# Shaping a minibinder for a streptococcal peptidase C26 domain

The binder covers a largely nonpolar stretch of a peptidase C26 domain protein from Streptococcus, made of a strand, a neighbouring helix and nearby loops, with a few charged side chains among them. A 64-residue minibinder, it lays its third strand along the target's strand and rests its helix against the target's helix.

Target sequence: MRQNKPILAICRGVQLVNVAFGGTLNQEIEGHWQGLPFGTSHSIETVDGSVVSKLFGKESQVNSVHRQSIKDLAPNFRVTAVDPRDQTVEAIESIDEHRIIGLQWHPEFLVNEEDGNLELFEYLLNEL

Starting binder: GYEVERSKNGYALVFFEDKEGHLNRLIFHPRTHQDVAARLKRVAREMGEYNLLEGIEVALRRFQ

Folding the sequences together gives this model.
């Protein structure tokens, strides 16, 4: 029997997962490059009922070190967080059996700064 | 480069430098996520993300 185990894809990983299921990327964006991934540079707004909203609340601060972003989202995903400044997709979840969670920021460098990042890894480590 | 670690519950933790030199993570379960892994290998090859491709291949070989 298939177990409902999550996949986590971070930064470049979420971009590639989107493309792998039929989506596309913006190839050059601005405003999402803070240099080193330490500290936060912008907010995200999350979608009620998503994993990200349960872990991060309606709004949280994240880092950003990427020059590409999701353009067309593959049909098996929904957007679960955006940067309200420019609507850049910051989190997605699958709506099918794959149970994929994708984050455009690097939560691993923020576990001591924003509670949701630590809770994410605790959630995943209990599954891991 | 890339590195692959195994968790206690059988997950593969794939750490990879993308083609722009940034460190990235993919966490998946090689035994149950073979279809997603196959799709990611195809896309990684097409987009030139060879460290991810190699990391997924190692994870599938070693941890299934």

All structures and outcomes here are computed rather than measured, with each change judged by how a prediction model scores the interface. Each mutant is built on, and compared with, the baseline, meaning the best design so far.

## 1. What follows from R to V at position 25 and M to L at position 47?

The prediction is about level, so the baseline stays. On the binder's third strand, valine keeps the backbone hydrogen bond to target I10 but gives up arginine's salt bridge with target E108. In the helix, leucine touches target L16 but no longer V19. Binder E20 gains a salt bridge with target R67, which may offset these losses.

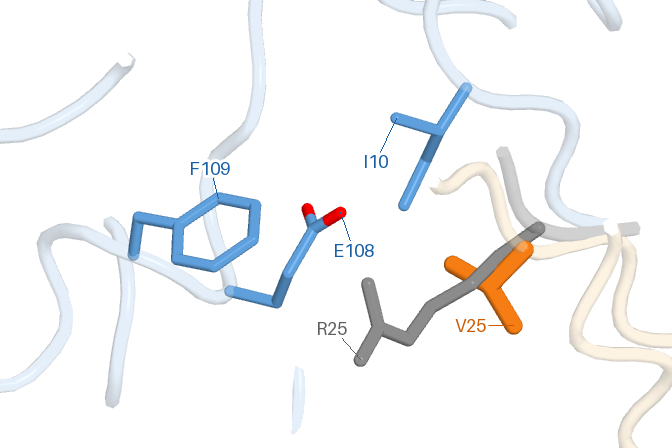
R to V at position 25 near target I10, E108 and F109, with the old side chain in gray, the new one in orange and target residues in blue. The close-ups each come from a single predicted structure, whose polar contacts are dashed; the description keeps to bonds found in a majority of the models.

## 2. How does H to N at position 33 fare?

This mutant comes out ahead in the prediction and becomes the baseline. In the binder's helix, asparagine keeps histidine's hydrogen bond to the backbone of target K5 and its contact with target I7. Binder T32 now also bonds to that backbone and binder I27 reaches target F121, while binder N9 and R39 each lose a hydrogen bond. The smaller side chain may let this end of the helix settle more favorably against the target's loop.

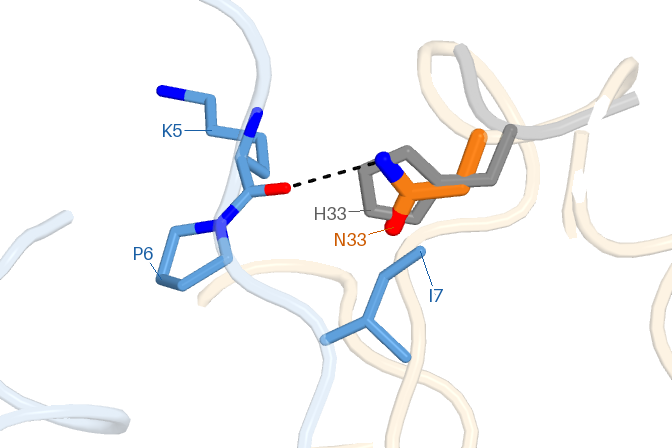
H to N at position 33, with target K5, P6 and I7.

## 3. What does T to L at position 32 do?

It is predicted to impair binding and is not kept. Leucine, in the loop before the binder's helix, still lies against target K5 but has no hydroxyl to hydrogen-bond with its backbone. Binder R25 also loses its salt bridge with target E108. Giving up a polar contact with nothing in return is a plausible cause.

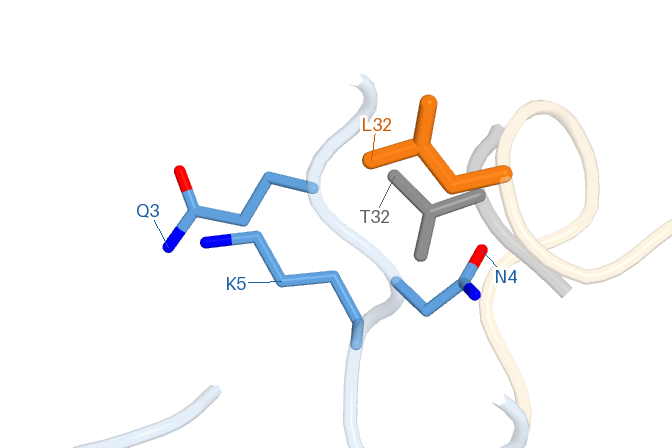
T to L at position 32, with target Q3, N4 and K5.

## 4. What comes of N to K at position 9 and F to W at position 16?

The pair brings a predicted gain, and both changes enter the baseline. In a binder loop, N9 hydrogen-bonds to the backbone of target L125, whereas lysine only grazes target L125 and N126. On the second strand, tryptophan keeps phenylalanine's contact with target R12 and extends to target G13. A broad ring could suit the space beside a glycine, but neither change is tested alone.

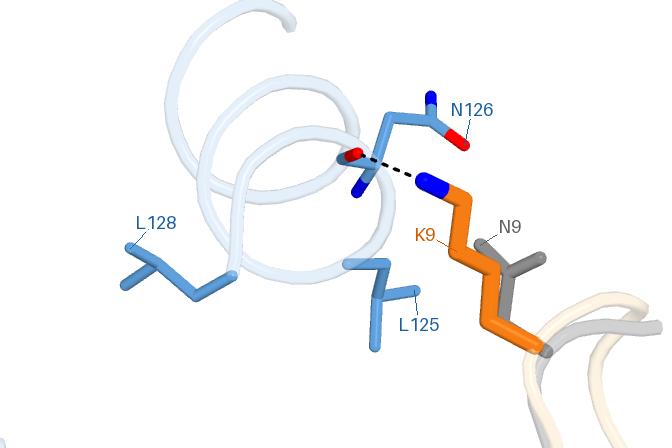
N to K at position 9, with target L125, N126 and L128.

## 5. What about H to D at position 29 and V to I at position 43?

The score hardly moves, and the baseline stands. In the loop after the binder's third strand, aspartate touches target K5 as histidine does, without forming a salt bridge. In the helix, isoleucine keeps valine's contacts with target V19 and A20 but loses L16, so its extra carbon reaches no new partner.

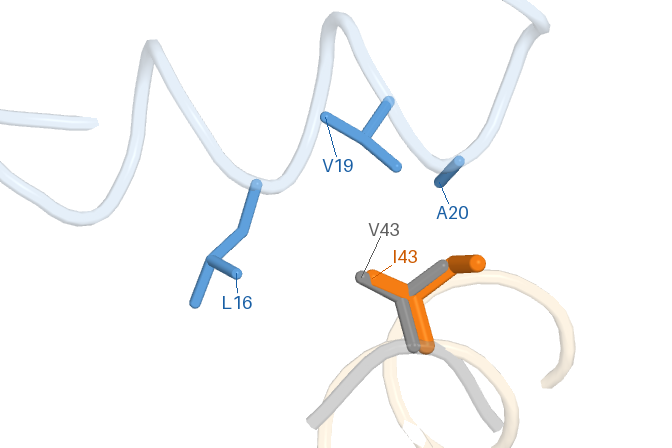
V to I at position 43, with target L16, V19 and A20.

## 6. How does N to R at position 24 compare?

It ranks far worse and is dropped. Asparagine, on the binder's third strand, hydrogen-bonds to the backbone of target R12. Arginine loses that bond, though it touches target C11 and R12 and bonds to target H106 and the V65 backbone. Binder W16 also leaves target G13, and binder R25 loses its bridge to target E108. A long, positive side chain beside the target's arginine probably disturbs more than its new bonds repay.

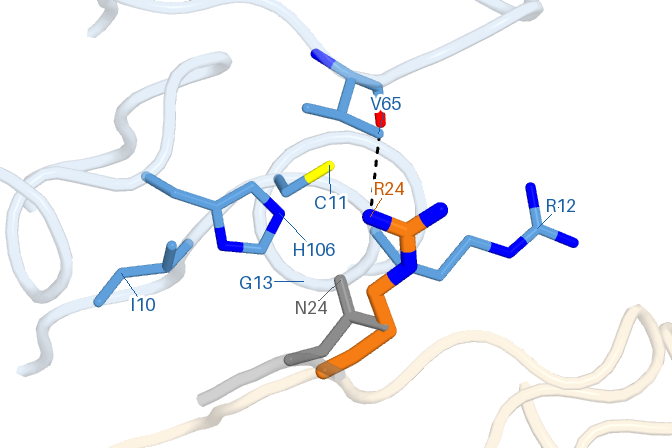
N to R at position 24, with target I10, C11, R12, G13, V65 and H106.

## 7. What happens with R to N at position 25 and E to R at position 49?

The predicted loss is large, so neither is kept. At strand position 25, a hydrogen bond replaces the salt bridge with target E108. Binder E49, in the loop after the helix, pairs with target R12 and touches target L16, while arginine only brings a like charge near R12. Binder D18 and E20 pick up bridges to R12, but binder V43 and M47 each lose a contact with the target's helix. Since mutant 1 tolerates losing the E108 bridge, the charge reversal is the likelier cause.

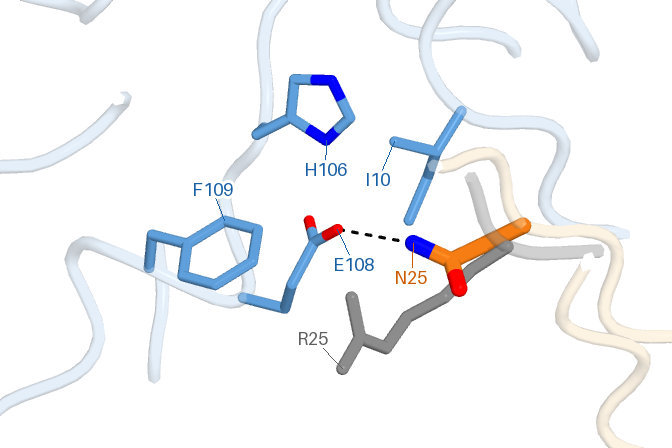
R to N at position 25, with target I10, H106, E108 and F109.

## 8. Where do T to H at position 32 and E to M at position 49 lead?

This mutant falls far behind in the prediction, and the baseline holds. Histidine touches target K5 without threonine's hydrogen bond to its backbone. Methionine keeps the contact with target L16 but, being uncharged, cannot pair with target R12. Both binder loops thus lose a polar anchor, and either could matter. A new bridge from binder E20 to target R67 does not make up the difference.

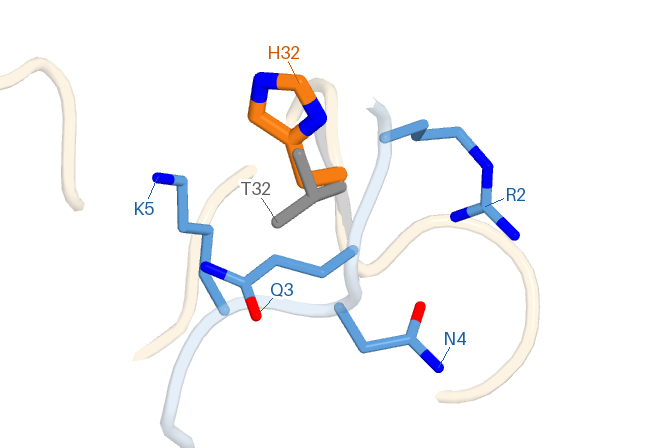
T to H at position 32, with target R2, Q3, N4 and K5.

## 9. What results from K to E at position 19 and H to Q at position 29?

The mutant is inferior by the score and is set aside. Binder K19, in a loop, sits near the like charge of target R12. Glutamate removes that pairing but finds no lasting partner, and glutamine at loop position 29 touches target K5 as before. The contacts do not explain the loss.

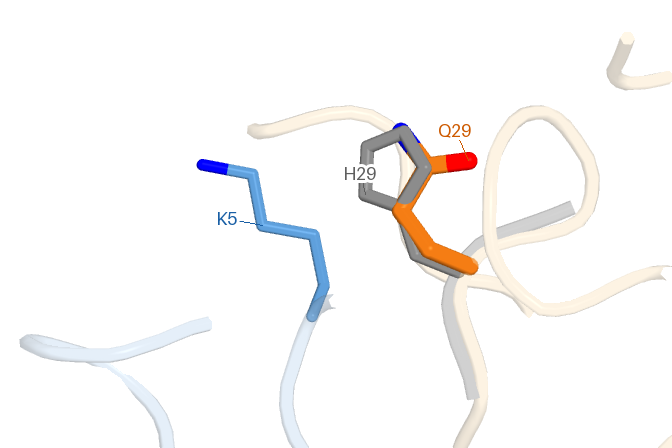
H to Q at position 29, with target K5.

## 10. How do R to A at position 25 and L to D at position 26 fare?

They are predicted to impair binding severely, and both are discarded. On the binder's third strand, alanine keeps the backbone bond to target I10 but loses the side-chain contacts with I10 and E108. Binder L26 rests on target A9, whereas aspartate only brushes target L8, A9, I10 and G13. Binder W16 also loses target G13. A charge on this nonpolar surface is probably costly, though the trimming at position 25 may contribute.

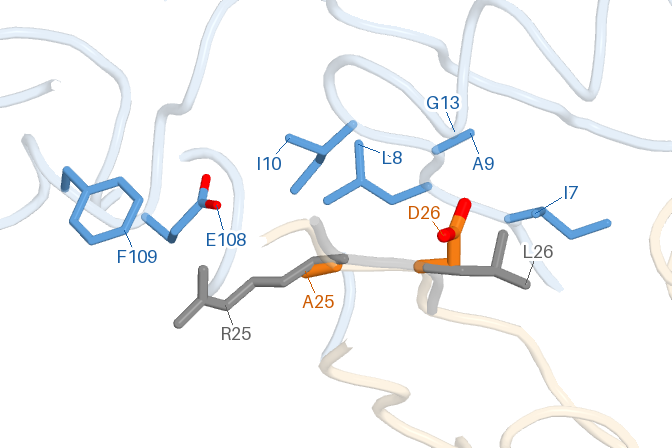
R to A at position 25 and L to D at position 26, with target I7, L8, A9, I10, G13, E108 and F109.

## 11. What does L to F at position 13 do?

It ranks about the same and is not adopted. Leucine, on the binder's second strand, has no consistent contact with the target, while phenylalanine reaches target L118. The added nonpolar contact brings no clear predicted benefit.

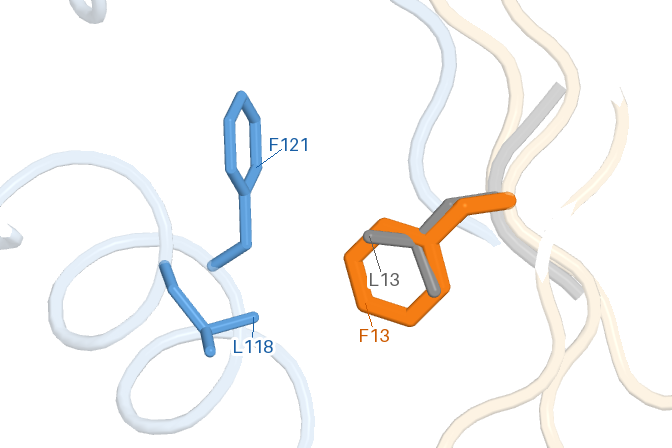
L to F at position 13, with target L118 and F121.

## 12. What follows from N to D at position 24 and I to M at position 27?

The pair comes out behind in the prediction and is not carried forward. Both sit on the binder's third strand. Aspartate keeps the hydrogen bond and contact with target R12 without gaining a salt bridge, and methionine keeps the backbone bond and contact with target L8. The contacts leave the loss unexplained, although β-branched isoleucine generally favors a strand more than methionine does.

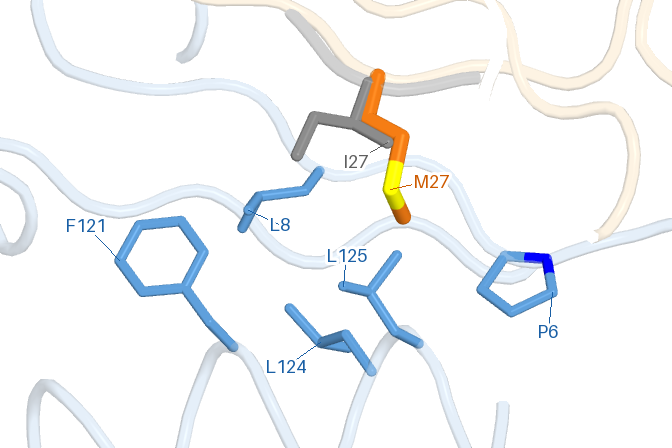
I to M at position 27, with target P6, L8, F121, L124 and L125.

## 13. How does T to E at position 32 compare?

The predicted result is a tie, so threonine stays. Like leucine and histidine at this loop position, glutamate touches target K5 without bonding to its backbone. Unlike them, it forms a salt bridge with target R2, which may replace the lost polar contact.

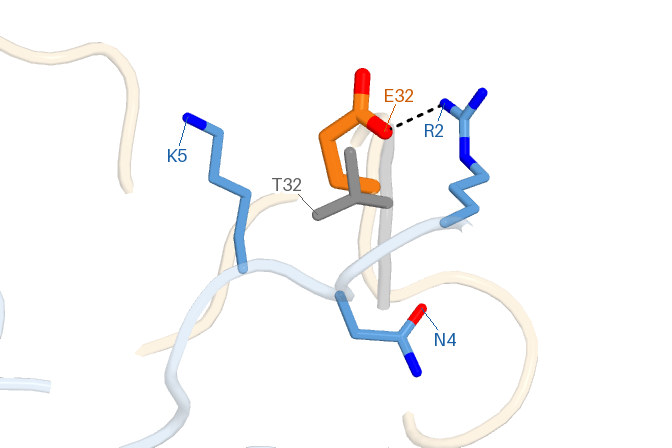
T to E at position 32, with target R2, N4 and K5.

## 14. What comes of R to L at position 25?

Predicted binding is essentially unchanged, and the baseline remains. Leucine keeps the strand's backbone bond and contact with target I10, and trades the bridge to target E108 for contact with target F121. Together with mutant 1, this suggests that a nonpolar side chain covering I10 can stand in for arginine.

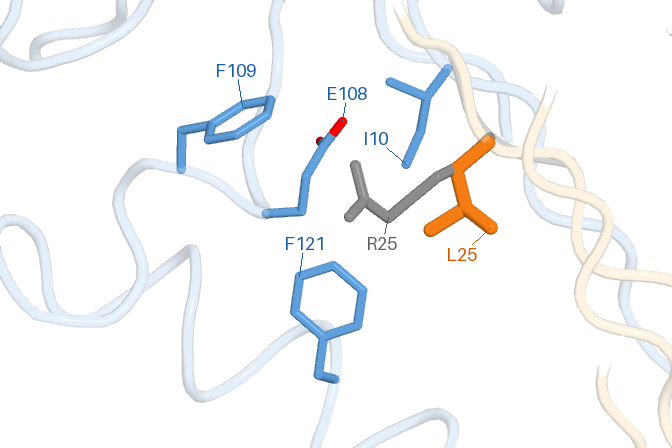
R to L at position 25, with target I10, E108, F109 and F121.

## 15. What about K to L at position 8 and E to I at position 49?

The mutant is far inferior by the score and is dropped. Binder loop position 8 has no lasting target contact with either side chain. Isoleucine at position 49 touches target L16 but loses the bridge to target R12, and binder V43 and M47 lose target L16 and V19 respectively. Binder K9 gains a hydrogen bond to the backbone of target L125. Each replacement of E49 so far accompanies a large loss, which points to its charge, though each comes with another change.

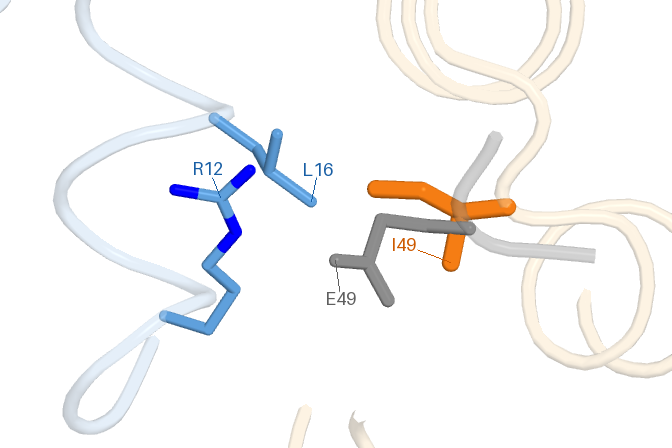
E to I at position 49, with target R12 and L16.

## 16. What happens with V to L at position 36 and V to A at position 43?

A large predicted loss follows, and neither change is kept. In the binder's helix, V36 nestles among target I7, F21, H98 and I100, while leucine keeps only I7 and F21. Alanine at position 43 still meets target L16, V19 and A20, with less bulk. Despite some new contacts elsewhere, binder N33 and D35 lose their hydrogen bonds to target K5 and H98. Enlarging one side chain while shrinking the other may seat the helix poorly.

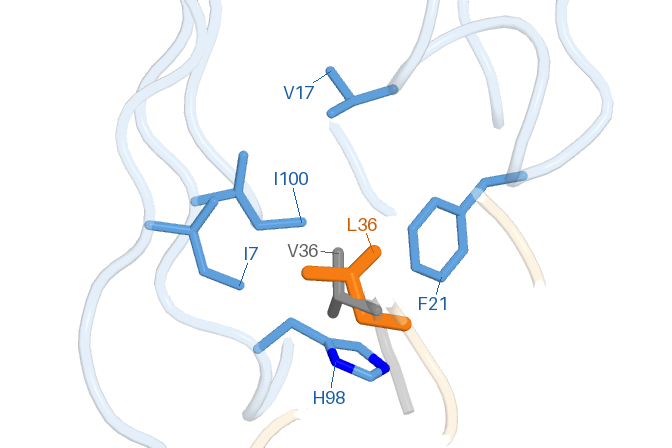
V to L at position 36, with target I7, V17, F21, H98 and I100.

## 17. What does V to N at position 36 do?

It scores about even with the baseline and is not adopted. Of valine's partners, asparagine keeps only target I7. Binder D35 also loses its bond to target H98, and binder L40 leaves target L16. The contacts do not explain this tolerance, but it suggests that mutant 16 suffers from leucine's bulk or the change at position 43, more than from losing H98 and I100.

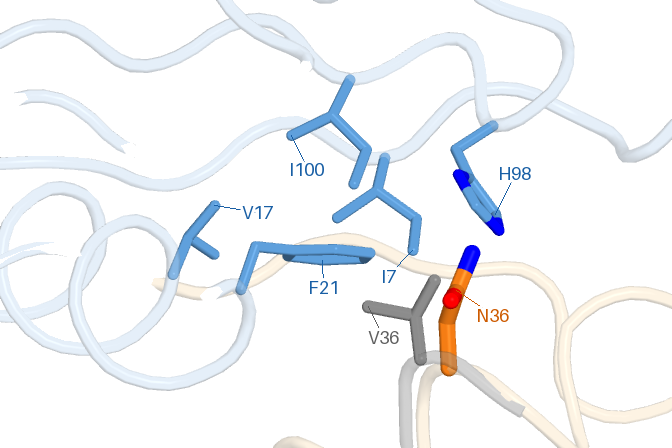
V to N at position 36, with target I7, V17, F21, H98 and I100.

## Which design ranks best overall?

Mutant 4 does, carrying H to N at position 33, N to K at position 9 and F to W at position 16. It ranks better than the start and its interface is predicted with confidence, though real binding is unknown.

Final binder: GYEVERSKKGYALVFWEDKEGHLNRLIFHPRTNQDVAARLKRVAREMGEYNLLEGIEVALRRFQ

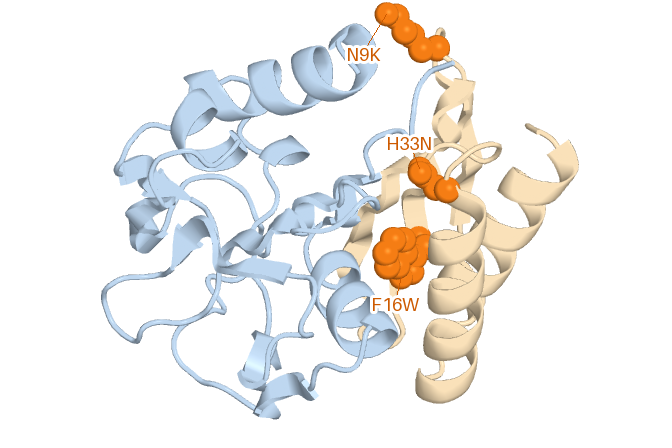
The whole final complex, with the target in pale blue, the binder in pale orange and side chains that differ from the start as orange spheres.

## What does this target want from a binder?

The predictions favor a strand whose positions 25 and 27 pair with the backbones of target I10 and L8, with nonpolar L26, I27 and F28 covering the target's strand. Binder position 25 accepts arginine or leucine. Alongside, binder V36, L40, V43 and M47 cover the nonpolar patch around target I7, L16, V19 and F21, although position 36 tolerates asparagine.

Around target R12, the predictions favor an acidic side chain at binder position 49 and a small asparagine at 24. Tryptophan at 16 is favored too, though only as tested with lysine at 9. Near target K5, they favor asparagine at binder position 33, and threonine or glutamate at 32.

The clearest things to avoid are arginine at binder position 24 and leucine at 32. Evidence from paired changes also argues against removing the negative charge at 49, placing a charge at 26, and enlarging 36 while shrinking 43.